# Reading a nanobody interface on a bacterial sugar epimerase

What is the target? It is a bacterial protein of the dTDP-4-dehydrorhamnose 3,5-epimerase family, enzymes that help make the activated form of the sugar rhamnose. The binder is a nanobody, numbered here straight along its chain. All structures and outcomes below are computed, the outcomes from interface scores; none comes from an experiment.

Target sequence: MQVQKTSIPGCYQLIPLHFTDNRGSFIKTFHQQEFAQNGLETNFVESYYSISNQRVLRGLHFQVPPWDNIKLIYCLQGKVMDVVVDLRTGSPTYGKYEIFQLDSEKPGIIYIPSGVAHGFYVETGTAIMVYMSTRVHSPQHDAGIHWKSLTIPWSDPNPIISKRDQQLPLFDHISSPFRFSDTIDHN

Starting nanobody: EVQLVESGGGLVQAGDSLRLSCTASGRTEYIGITAWFRQAPGKEREFVSVIKHLVKTTDYADSVRGRFSISADSAKNTVYLQMNSLKPEDTAVYYCAVTTAVNIESVESPSYYEHWGQGTQVTVSS

Backbone model:
Amino acid sequence: MQVQKTSIPGCYQLIPLHFTDNRGSFIKTFHQQEFAQNGLETNFVESYYSISNQRVLRGLHFQVPPWDNIKLIYCLQGKVMDVVVDLRTGSPTYGKYEIFQLDSEKPGIIYIPSGVAHGFYVETGTAIMVYMSTRVHSPQHDAGIHWKSLTIPWSDPNPIISKRDQQLPLFDHISSPFRFSDTIDHN
Amino acid sequence: EVQLVESGGGLVQAGDSLRLSCTASGRTEYIGITAWFRQAPGKEREFVSVIKHLVKTTDYADSVRGRFSISADSAKNTVYLQMNSLKPEDTAVYYCAVTTAVNIESVESPSYYEHWGQGTQVTVSS
Repeated sequence: MQVQKTSIPGCYQLIPLHFTDNRGSFIKTFHQQEFAQNGLETNFVESYYSISNQRVLRGLHFQVPPWDNIKLIYCLQGKVMDVVVDLRTGSPTYGKYEIFQLDSEKPGIIYIPSGVAHGFYVETGTAIMVYMSTRVHSPQHDAGIHWKSLTIPWSDPNPIISKRDQQLPLFDHISSPFRFSDTIDHN
Repeated sequence: EVQLVESGGGLVQAGDSLRLSCTASGRTEYIGITAWFRQAPGKEREFVSVIKHLVKTTDYADSVRGRFSISADSAKNTVYLQMNSLKPEDTAVYYCAVTTAVNIESVESPSYYEHWGQGTQVTVSS
């Protein structure tokens, strides 16, 4: 497994080993020992996936302390524009975003630390996005920022968005509960 | 673990103003919502006002709307209740309470609040 830093401290792009033979492919997305050896969290307690039609946008979501979580995210089917936003006050990248192109034909995993919001836009076909999380879902601690925050360059000016996500506050209208720690990126 | 201390109560005449303070200590980064409740003698604890810290919104019970104002000073971990045009009916012990939640269906229910202060007495004479 290859671990690549992003511009956002503690947010990584993971390139899993991809084995191909005459039967197809094998991709290992989580391995406890490999994660531990790279200083990554290993206590994932919940996994789920979403199925989203073309032009659907979901996000930008996070859970607040003490239900804040670390997430693994990968695209099992389709192609998405994936976005993360650093909400950690005191971070060198507070209020900055990074964009990933996640494609089911190119294995890649995003490791998203606590205090970083996440969303995606489905570019082609039906997308299946798989999640692993270090916390179970807590509806009372589930929150987000509006997709139009921070002038994020989404490729569609009129995506398909849930009522809940349409009602999320802009980034400039929230008071973030997250604090950045200099020790979060030990590598 | 969060600890709350109310202050600013006292005896005043009808029409006067008071400002209550609720100062939090401990894991204050966990506070999602702060509310004021009050309890008059022989009555149940009733909702007064709420501030939702993440989204910076406020709300009030109808009996105090337009007279009371809630605000926060995050640098001091303190929430204020400014009480203007006080009436004898406002006489009560005032409590601040907090929850870690940011989404609750009823801000008026005491059962959603996990930590409570000891209360401060407000007495309004005619």

Where does the nanobody sit? The target site is mostly loops, rich in proline (Pro65, Pro66, Pro169, Pro177), with Gln140, His141, Ile174 and Ser175 close by. Phe62, Asp142 and Ala143 lie in strands. At the start, the binder's Tyr30 in CDR1 packs against Pro65 and Pro66, Leu54 in CDR2 covers Ile174, and CDR3 runs along Gln140 and His141.

Each trial below changes the baseline, meaning the best design so far.

## 1. K56L with T100S

What happens when a CDR2 lysine becomes leucine and a CDR3 threonine becomes serine? In the starting design, Lys56 packs on the target's Ile174 and Ser175. Thr100 packs on Pro66 and hydrogen-bonds to His141.

Prediction: the double change is expected to be a stronger binder, and it becomes the baseline. Leu56 now packs on Ser175 only, while Ser100 keeps the bond to His141 but leaves Pro66. The contacts shrink rather than grow, so they do not explain the gain, and the two changes share the credit.

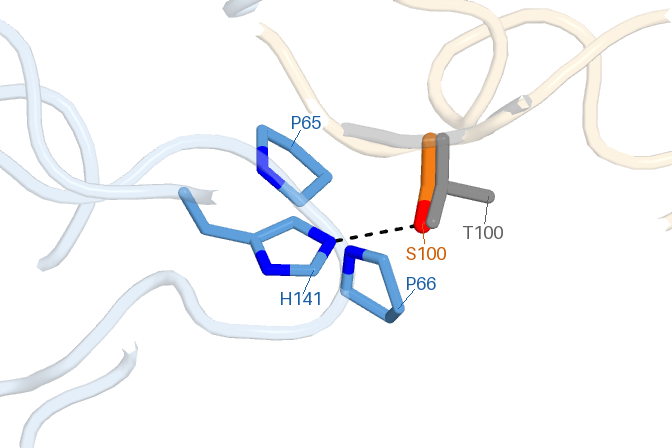
Close-up of T100S, with the old side chain in gray, the new one in orange and the target's Pro65, Pro66 and His141 in blue. In every panel, a dashed line is a polar contact in that particular model; the text counts only contacts that most of the models share.

## 2. E29D

Does shortening an acidic CDR1 side chain matter? Glu29 only grazes the target's Pro65 and Pro177.

Prediction: E29D comes out level with the baseline, which stays as it was. Asp29 makes the same slight contacts. The charge is unchanged and little was at stake here, which probably accounts for the tie.

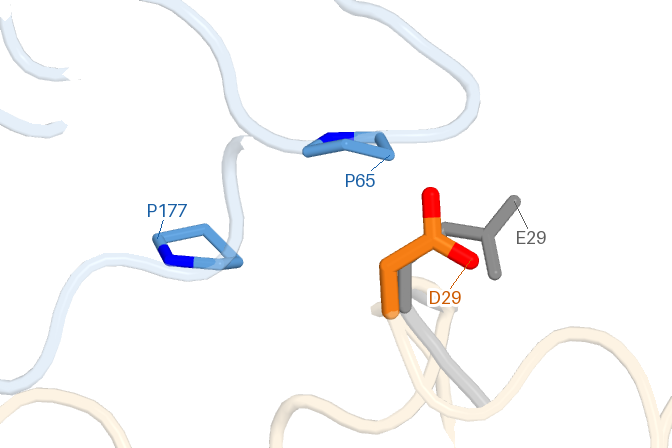
Close-up of E29D beside the target's Pro65 and Pro177.

## 3. L54P

Can proline stand in for leucine in CDR2? Leu54 packs on the target's Ile174, and its backbone hydrogen-bonds with the backbone of Ser175.

Prediction: L54P is expected to be a far weaker binder, so the baseline is kept. The model finds no reliable placement for the variant, and its contacts cannot be read. A likely factor is the loss of leucine's larger greasy surface against Ile174.

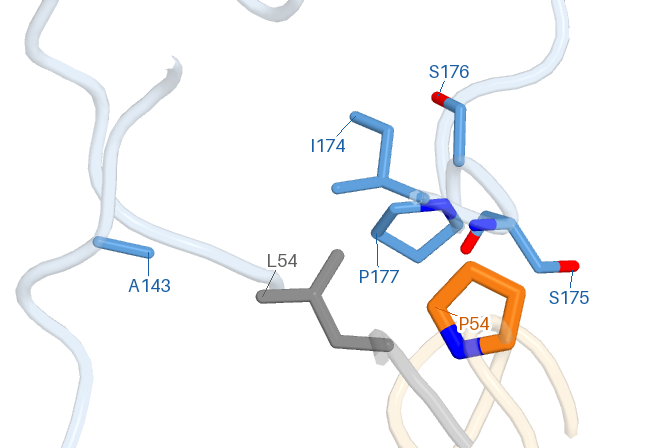
Close-up of L54P, laid onto the earlier design's pose, with the target's Ala143, Ile174, Ser175, Ser176 and Pro177.

## 4. I104T

What does a greasy CDR3 residue do when it has little contact with the target? Ile104 just brushes Gln140, and here it becomes the smaller, more polar threonine.

Prediction: I104T is predicted to weaken binding greatly, and the baseline does not move. Thr104 has no lasting contact with the target. Losing so faint a touch hardly explains so large a drop, and the contacts offer no other reason.

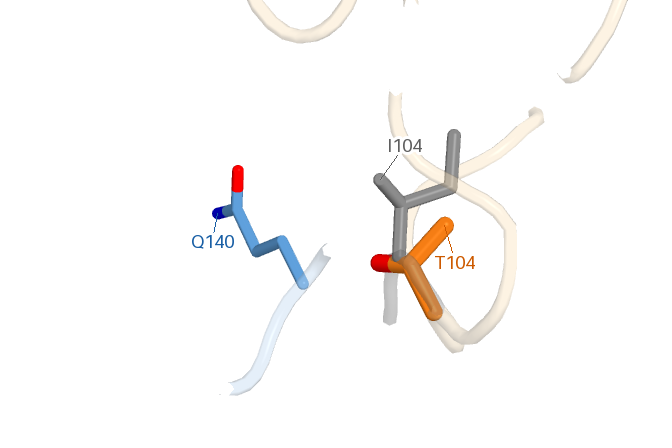
Close-up of I104T near the target's Gln140.

## 5. L56T with S100R

What if both positions from the first trial change again? Leu56 in CDR2 packs on the target's Ser175, and Ser100 in CDR3 hydrogen-bonds to His141. They become threonine and arginine.

Prediction: the pair comes out far behind in the prediction, and the baseline stands. Thr56 holds no steady contact. Arg100 packs on Pro66 but no longer bonds to His141. Arginine's bulk may displace that bond, though the two changes cannot be separated here.

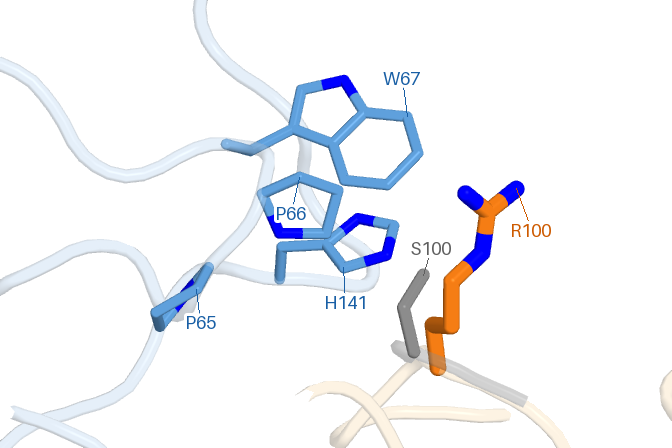
Close-up of S100R with the target's Pro65, Pro66, Trp67 and His141.

## 6. S100E

Would an acidic side chain suit position 100 in CDR3? Ser100 is small and polar, and it hydrogen-bonds to the target's His141.

Prediction: S100E is expected to bind far more weakly than the baseline, which is retained. No trustworthy pose emerges, so the fate of the His141 bond is unknown. Glutamate is larger than serine and charged, and the space beside His141 may tolerate neither property well.

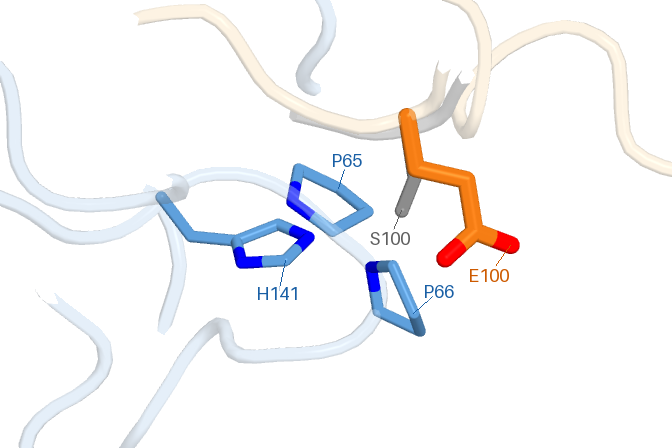
Close-up of S100E with the target's Pro65, Pro66 and His141.

## 7. L54E

Can CDR2 carry a negative charge at position 54? Leu54 packs on the target's Ile174 and shares a backbone-to-backbone hydrogen bond with Ser175.

Prediction: L54E is predicted to weaken binding by a wide margin, leaving the baseline in place. The modelled complex is too uncertain to list new contacts. A charged side chain is a poor match for greasy Ile174, which probably contributes.

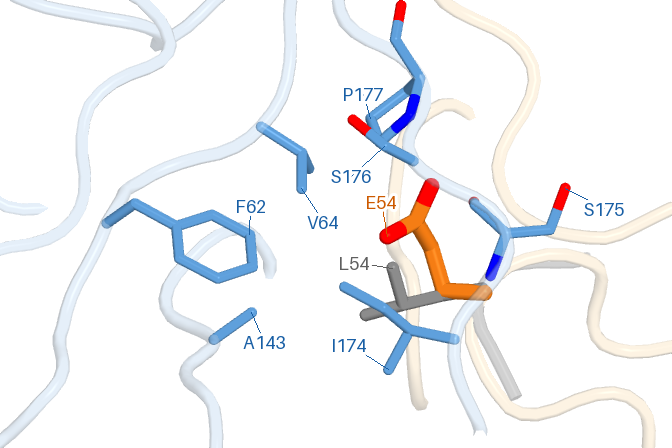
Close-up of L54E, laid onto the earlier design's pose, with the target's Phe62, Val64, Ala143, Ile174, Ser175, Ser176 and Pro177.

## 8. N103H

Can histidine replace a heavily bonded asparagine in CDR3? Asn103's side chain hydrogen-bonds to the backbone of the target's Pro139 and Asp142. Its own backbone bonds with that of Gln140, which it also packs against.

Prediction: N103H falls far behind in the prediction, and the baseline is unchanged. The variant has no dependable pose. Histidine is polar too, but its bulkier ring may not fit where asparagine does.

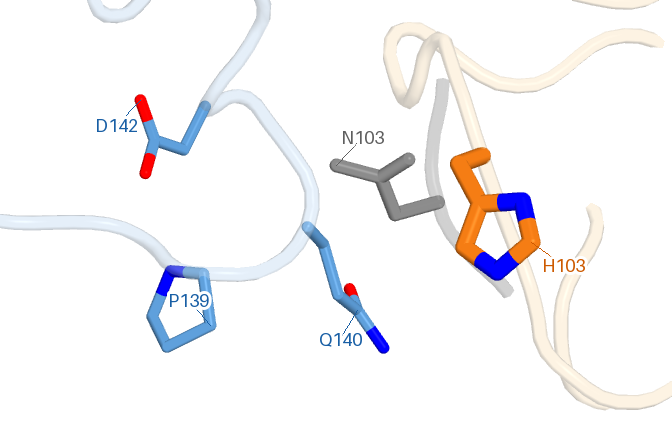
Close-up of N103H, laid onto the earlier design's pose, with the target's Pro139, Gln140 and Asp142.

## 9. G32Q

What could a side chain add at a CDR1 position that has none? Gly32 makes no steady contact with the target, and glutamine takes its place.

Prediction: G32Q is expected to be a stronger binder and becomes the baseline. Gln32 packs on the target's Val64 and Pro177, and the neighboring Glu29 now packs on Pro65. The added contact surface is a plausible reason for the gain.

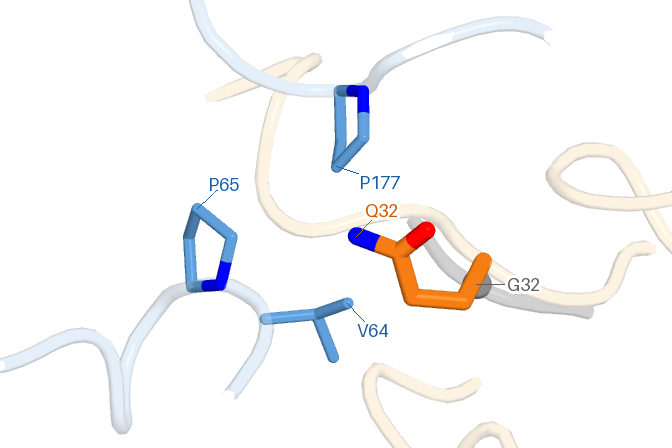
Close-up of G32Q with the target's Val64, Pro65 and Pro177.

## 10. E29W with Q32L

Would greasier side chains do better in CDR1? Glu29 packs on the target's Pro65, and Gln32 packs on Val64 and Pro177. They become tryptophan and leucine.

Prediction: together the changes are predicted to weaken binding severely, and the baseline holds. Neither new residue can be placed with confidence. Both changes remove polarity, and one adds much bulk, but which does the harm is not shown.

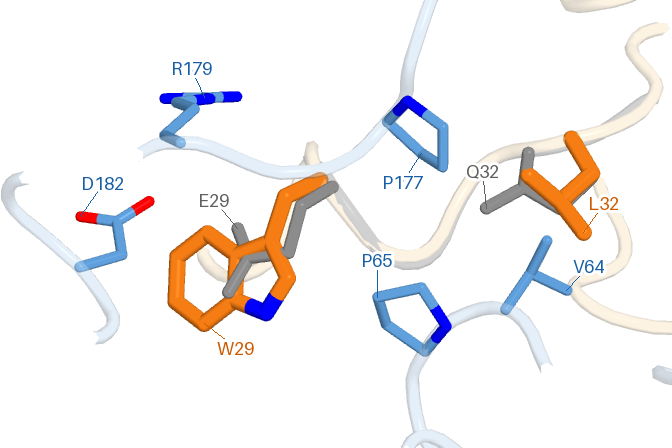
Close-up of E29W and Q32L, laid onto the earlier design's pose, with the target's Val64, Pro65, Pro177, Arg179 and Asp182.

## 11. Y30R with L54A

What if an aromatic residue in CDR1 and a greasy one in CDR2 change at once? Tyr30 packs on the target's Pro65 and Pro66. Leu54 packs on Ile174 and has its backbone bond with Ser175. They become arginine and alanine.

Prediction: the double change is expected to be a far weaker binder, and the baseline remains. Its pose is too unsure to interpret. Alanine offers less greasy surface than leucine, a likely part of the loss; the share due to Y30R is unknown.

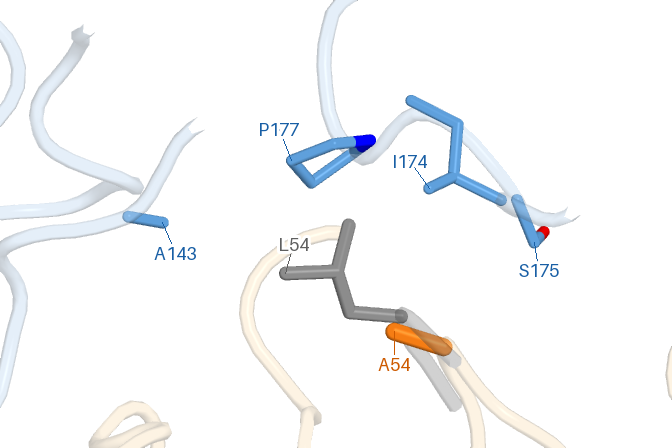
Close-up of L54A with the target's Ala143, Ile174, Ser175 and Pro177.

## 12. Q32G with K52R

Does the baseline depend on Gln32? Here glycine returns to that CDR1 position, removing a side chain that packs on the target's Val64 and Pro177. In CDR2, Lys52, which has no steady target contact, becomes arginine.

Prediction: the pair comes out behind in the prediction, by a plain margin, and the baseline is kept. Gly32 touches nothing steadily, Glu29 loses its packing on Pro65, and Arg52 gains no contact. The lost CDR1 surface is the likelier cause, though K52R is not isolated.

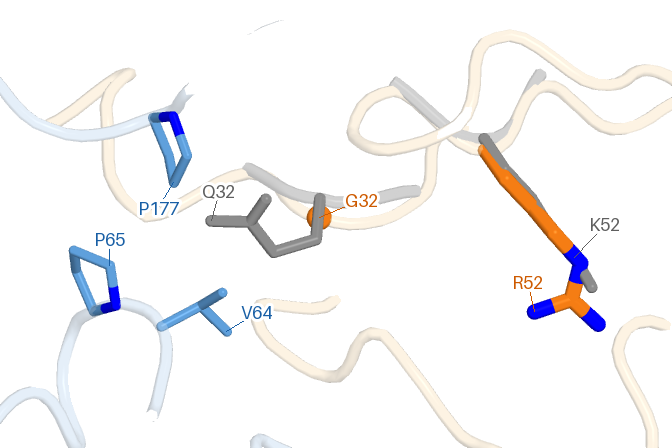
Close-up of Q32G and K52R with the target's Val64, Pro65 and Pro177.

## 13. E29K with N103T

What follows from reversing a CDR1 charge while shortening a CDR3 side chain? Glu29 packs on the target's Pro65. Asn103 bonds through its side chain to the backbone of Pro139 and Asp142, and through its backbone to Gln140, which it also packs against.

Prediction: the pair is predicted to weaken binding greatly, so the baseline stays. Lys29 only skims Pro65 and Pro177. Thr103 keeps just the backbone bond with Gln140. Losing the side-chain bonds probably hurts, but E29K may contribute.

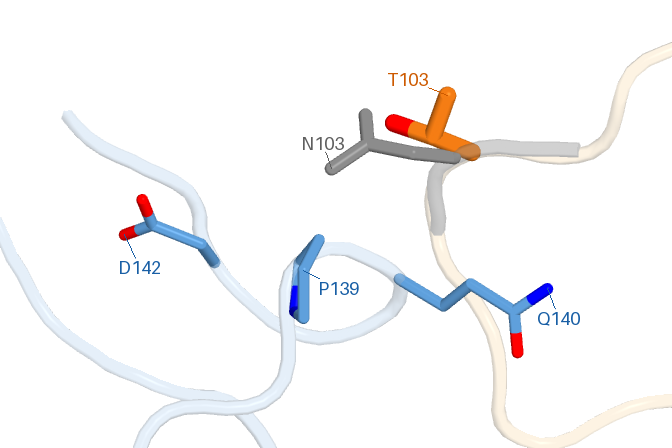
Close-up of N103T with the target's Pro139, Gln140 and Asp142.

## 14. E29D with Y112E

Can two positions at the edge of the contact area still matter? Glu29 in CDR1 packs on the target's Pro65, and Tyr112 in CDR3 lightly touches Gln140. They become aspartate and glutamate.

Prediction: the double change comes out ahead in the prediction and becomes the baseline. Asp29 and Glu112 make only slight contacts, while the unchanged Leu54 gains packing on Phe62. That gain may help, but how the changes bring it about is unclear. E29D alone made no difference on an earlier baseline without Gln32, so Y112E may matter more; no trial isolates it.

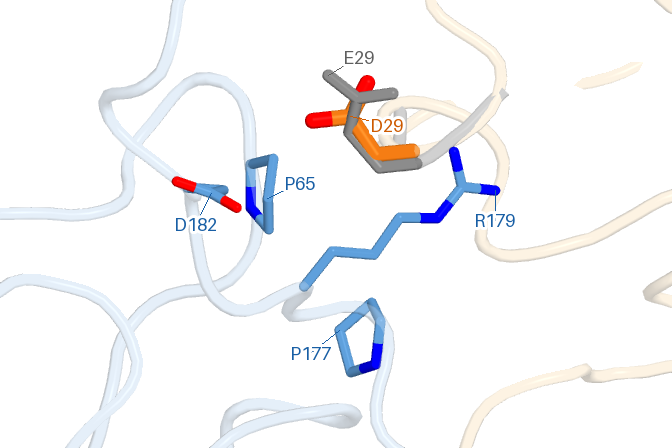
Close-up of E29D with the target's Pro65, Pro177, Arg179 and Asp182.

## 15. L54G with N103T

What if CDR2 loses a side chain while CDR3 gets a shorter one? Leu54 packs on the target's Phe62 and Ile174, with a backbone bond to Ser175. Asn103 has its side-chain bonds to the backbone of Pro139 and Asp142, plus its backbone bond and packing at Gln140.

Prediction: this pair is expected to be a far weaker binder, and the baseline stands. No pose is firm enough to show what remains. Glycine removes all of leucine's greasy surface, a probable factor, but the two losses cannot be weighed separately.

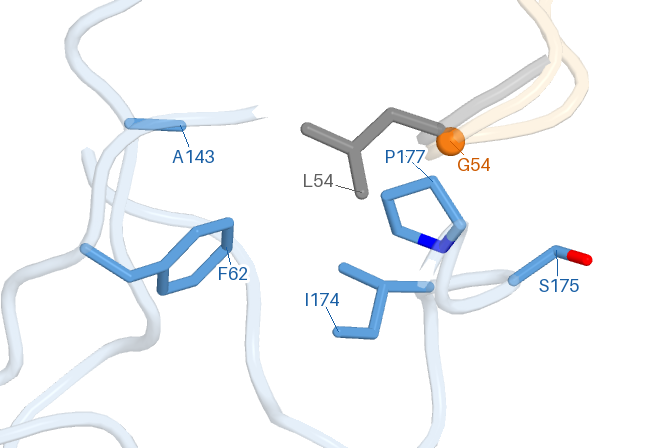
Close-up of L54G, laid onto the earlier design's pose, with the target's Phe62, Ala143, Ile174, Ser175 and Pro177.

## The best design

Which design leads overall? It is the one from trial 14, carrying E29D, G32Q, K56L, T100S and Y112E. It is predicted to bind far more strongly than the start, with a confidently modelled interface.

Final nanobody: EVQLVESGGGLVQAGDSLRLSCTASGRTDYIQITAWFRQAPGKEREFVSVIKHLVLTTDYADSVRGRFSISADSAKNTVYLQMNSLKPEDTAVYYCAVTSAVNIESVESPSEYEHWGQGTQVTVSS

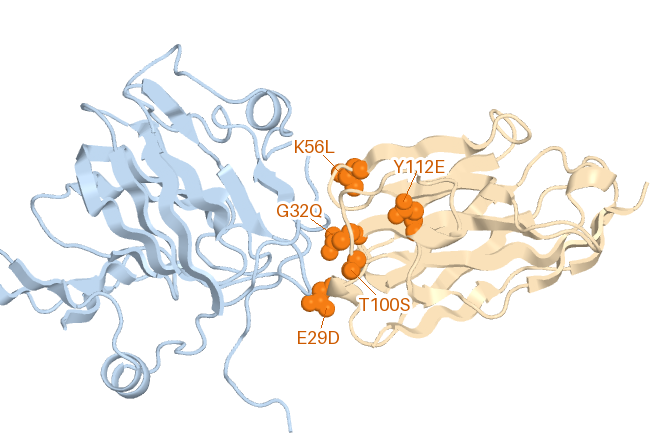
The whole final complex, with the target in pale blue, the binder in pale orange and the side chains that differ from the start as orange spheres.

## What does this target want from a binder?

The predictions favor leucine at position 54, facing Phe62 and Ile174. Proline and glutamate each fail there alone, and alanine and glycine fail in pairs. They also favor asparagine at 103, whose side chain reaches the backbone of Pro139 and Asp142; histidine fails alone, threonine only in company.

At position 100, a small hydroxyl side chain beside His141 looks best. Glutamate is poor there, and arginine is poor when paired with L56T. Leucine at 56 belongs to a winning pair, so its own value is uncertain. Isoleucine at 104 seems worth keeping, though its contacts do not say why.

In CDR1, glutamine at 32 is favored for its packing on Val64 and Pro177. Tyr30 covers Pro65 and Pro66, but its replacement was tried only alongside L54A. At 29, either acid seems acceptable, while lysine and tryptophan appear only in losing pairs. Glutamate at 112 is promising but not isolated.

What should be avoided? Above all, charge or lost greasy surface at 54, bulk at 100, and any change at 103 that gives up asparagine's bonds.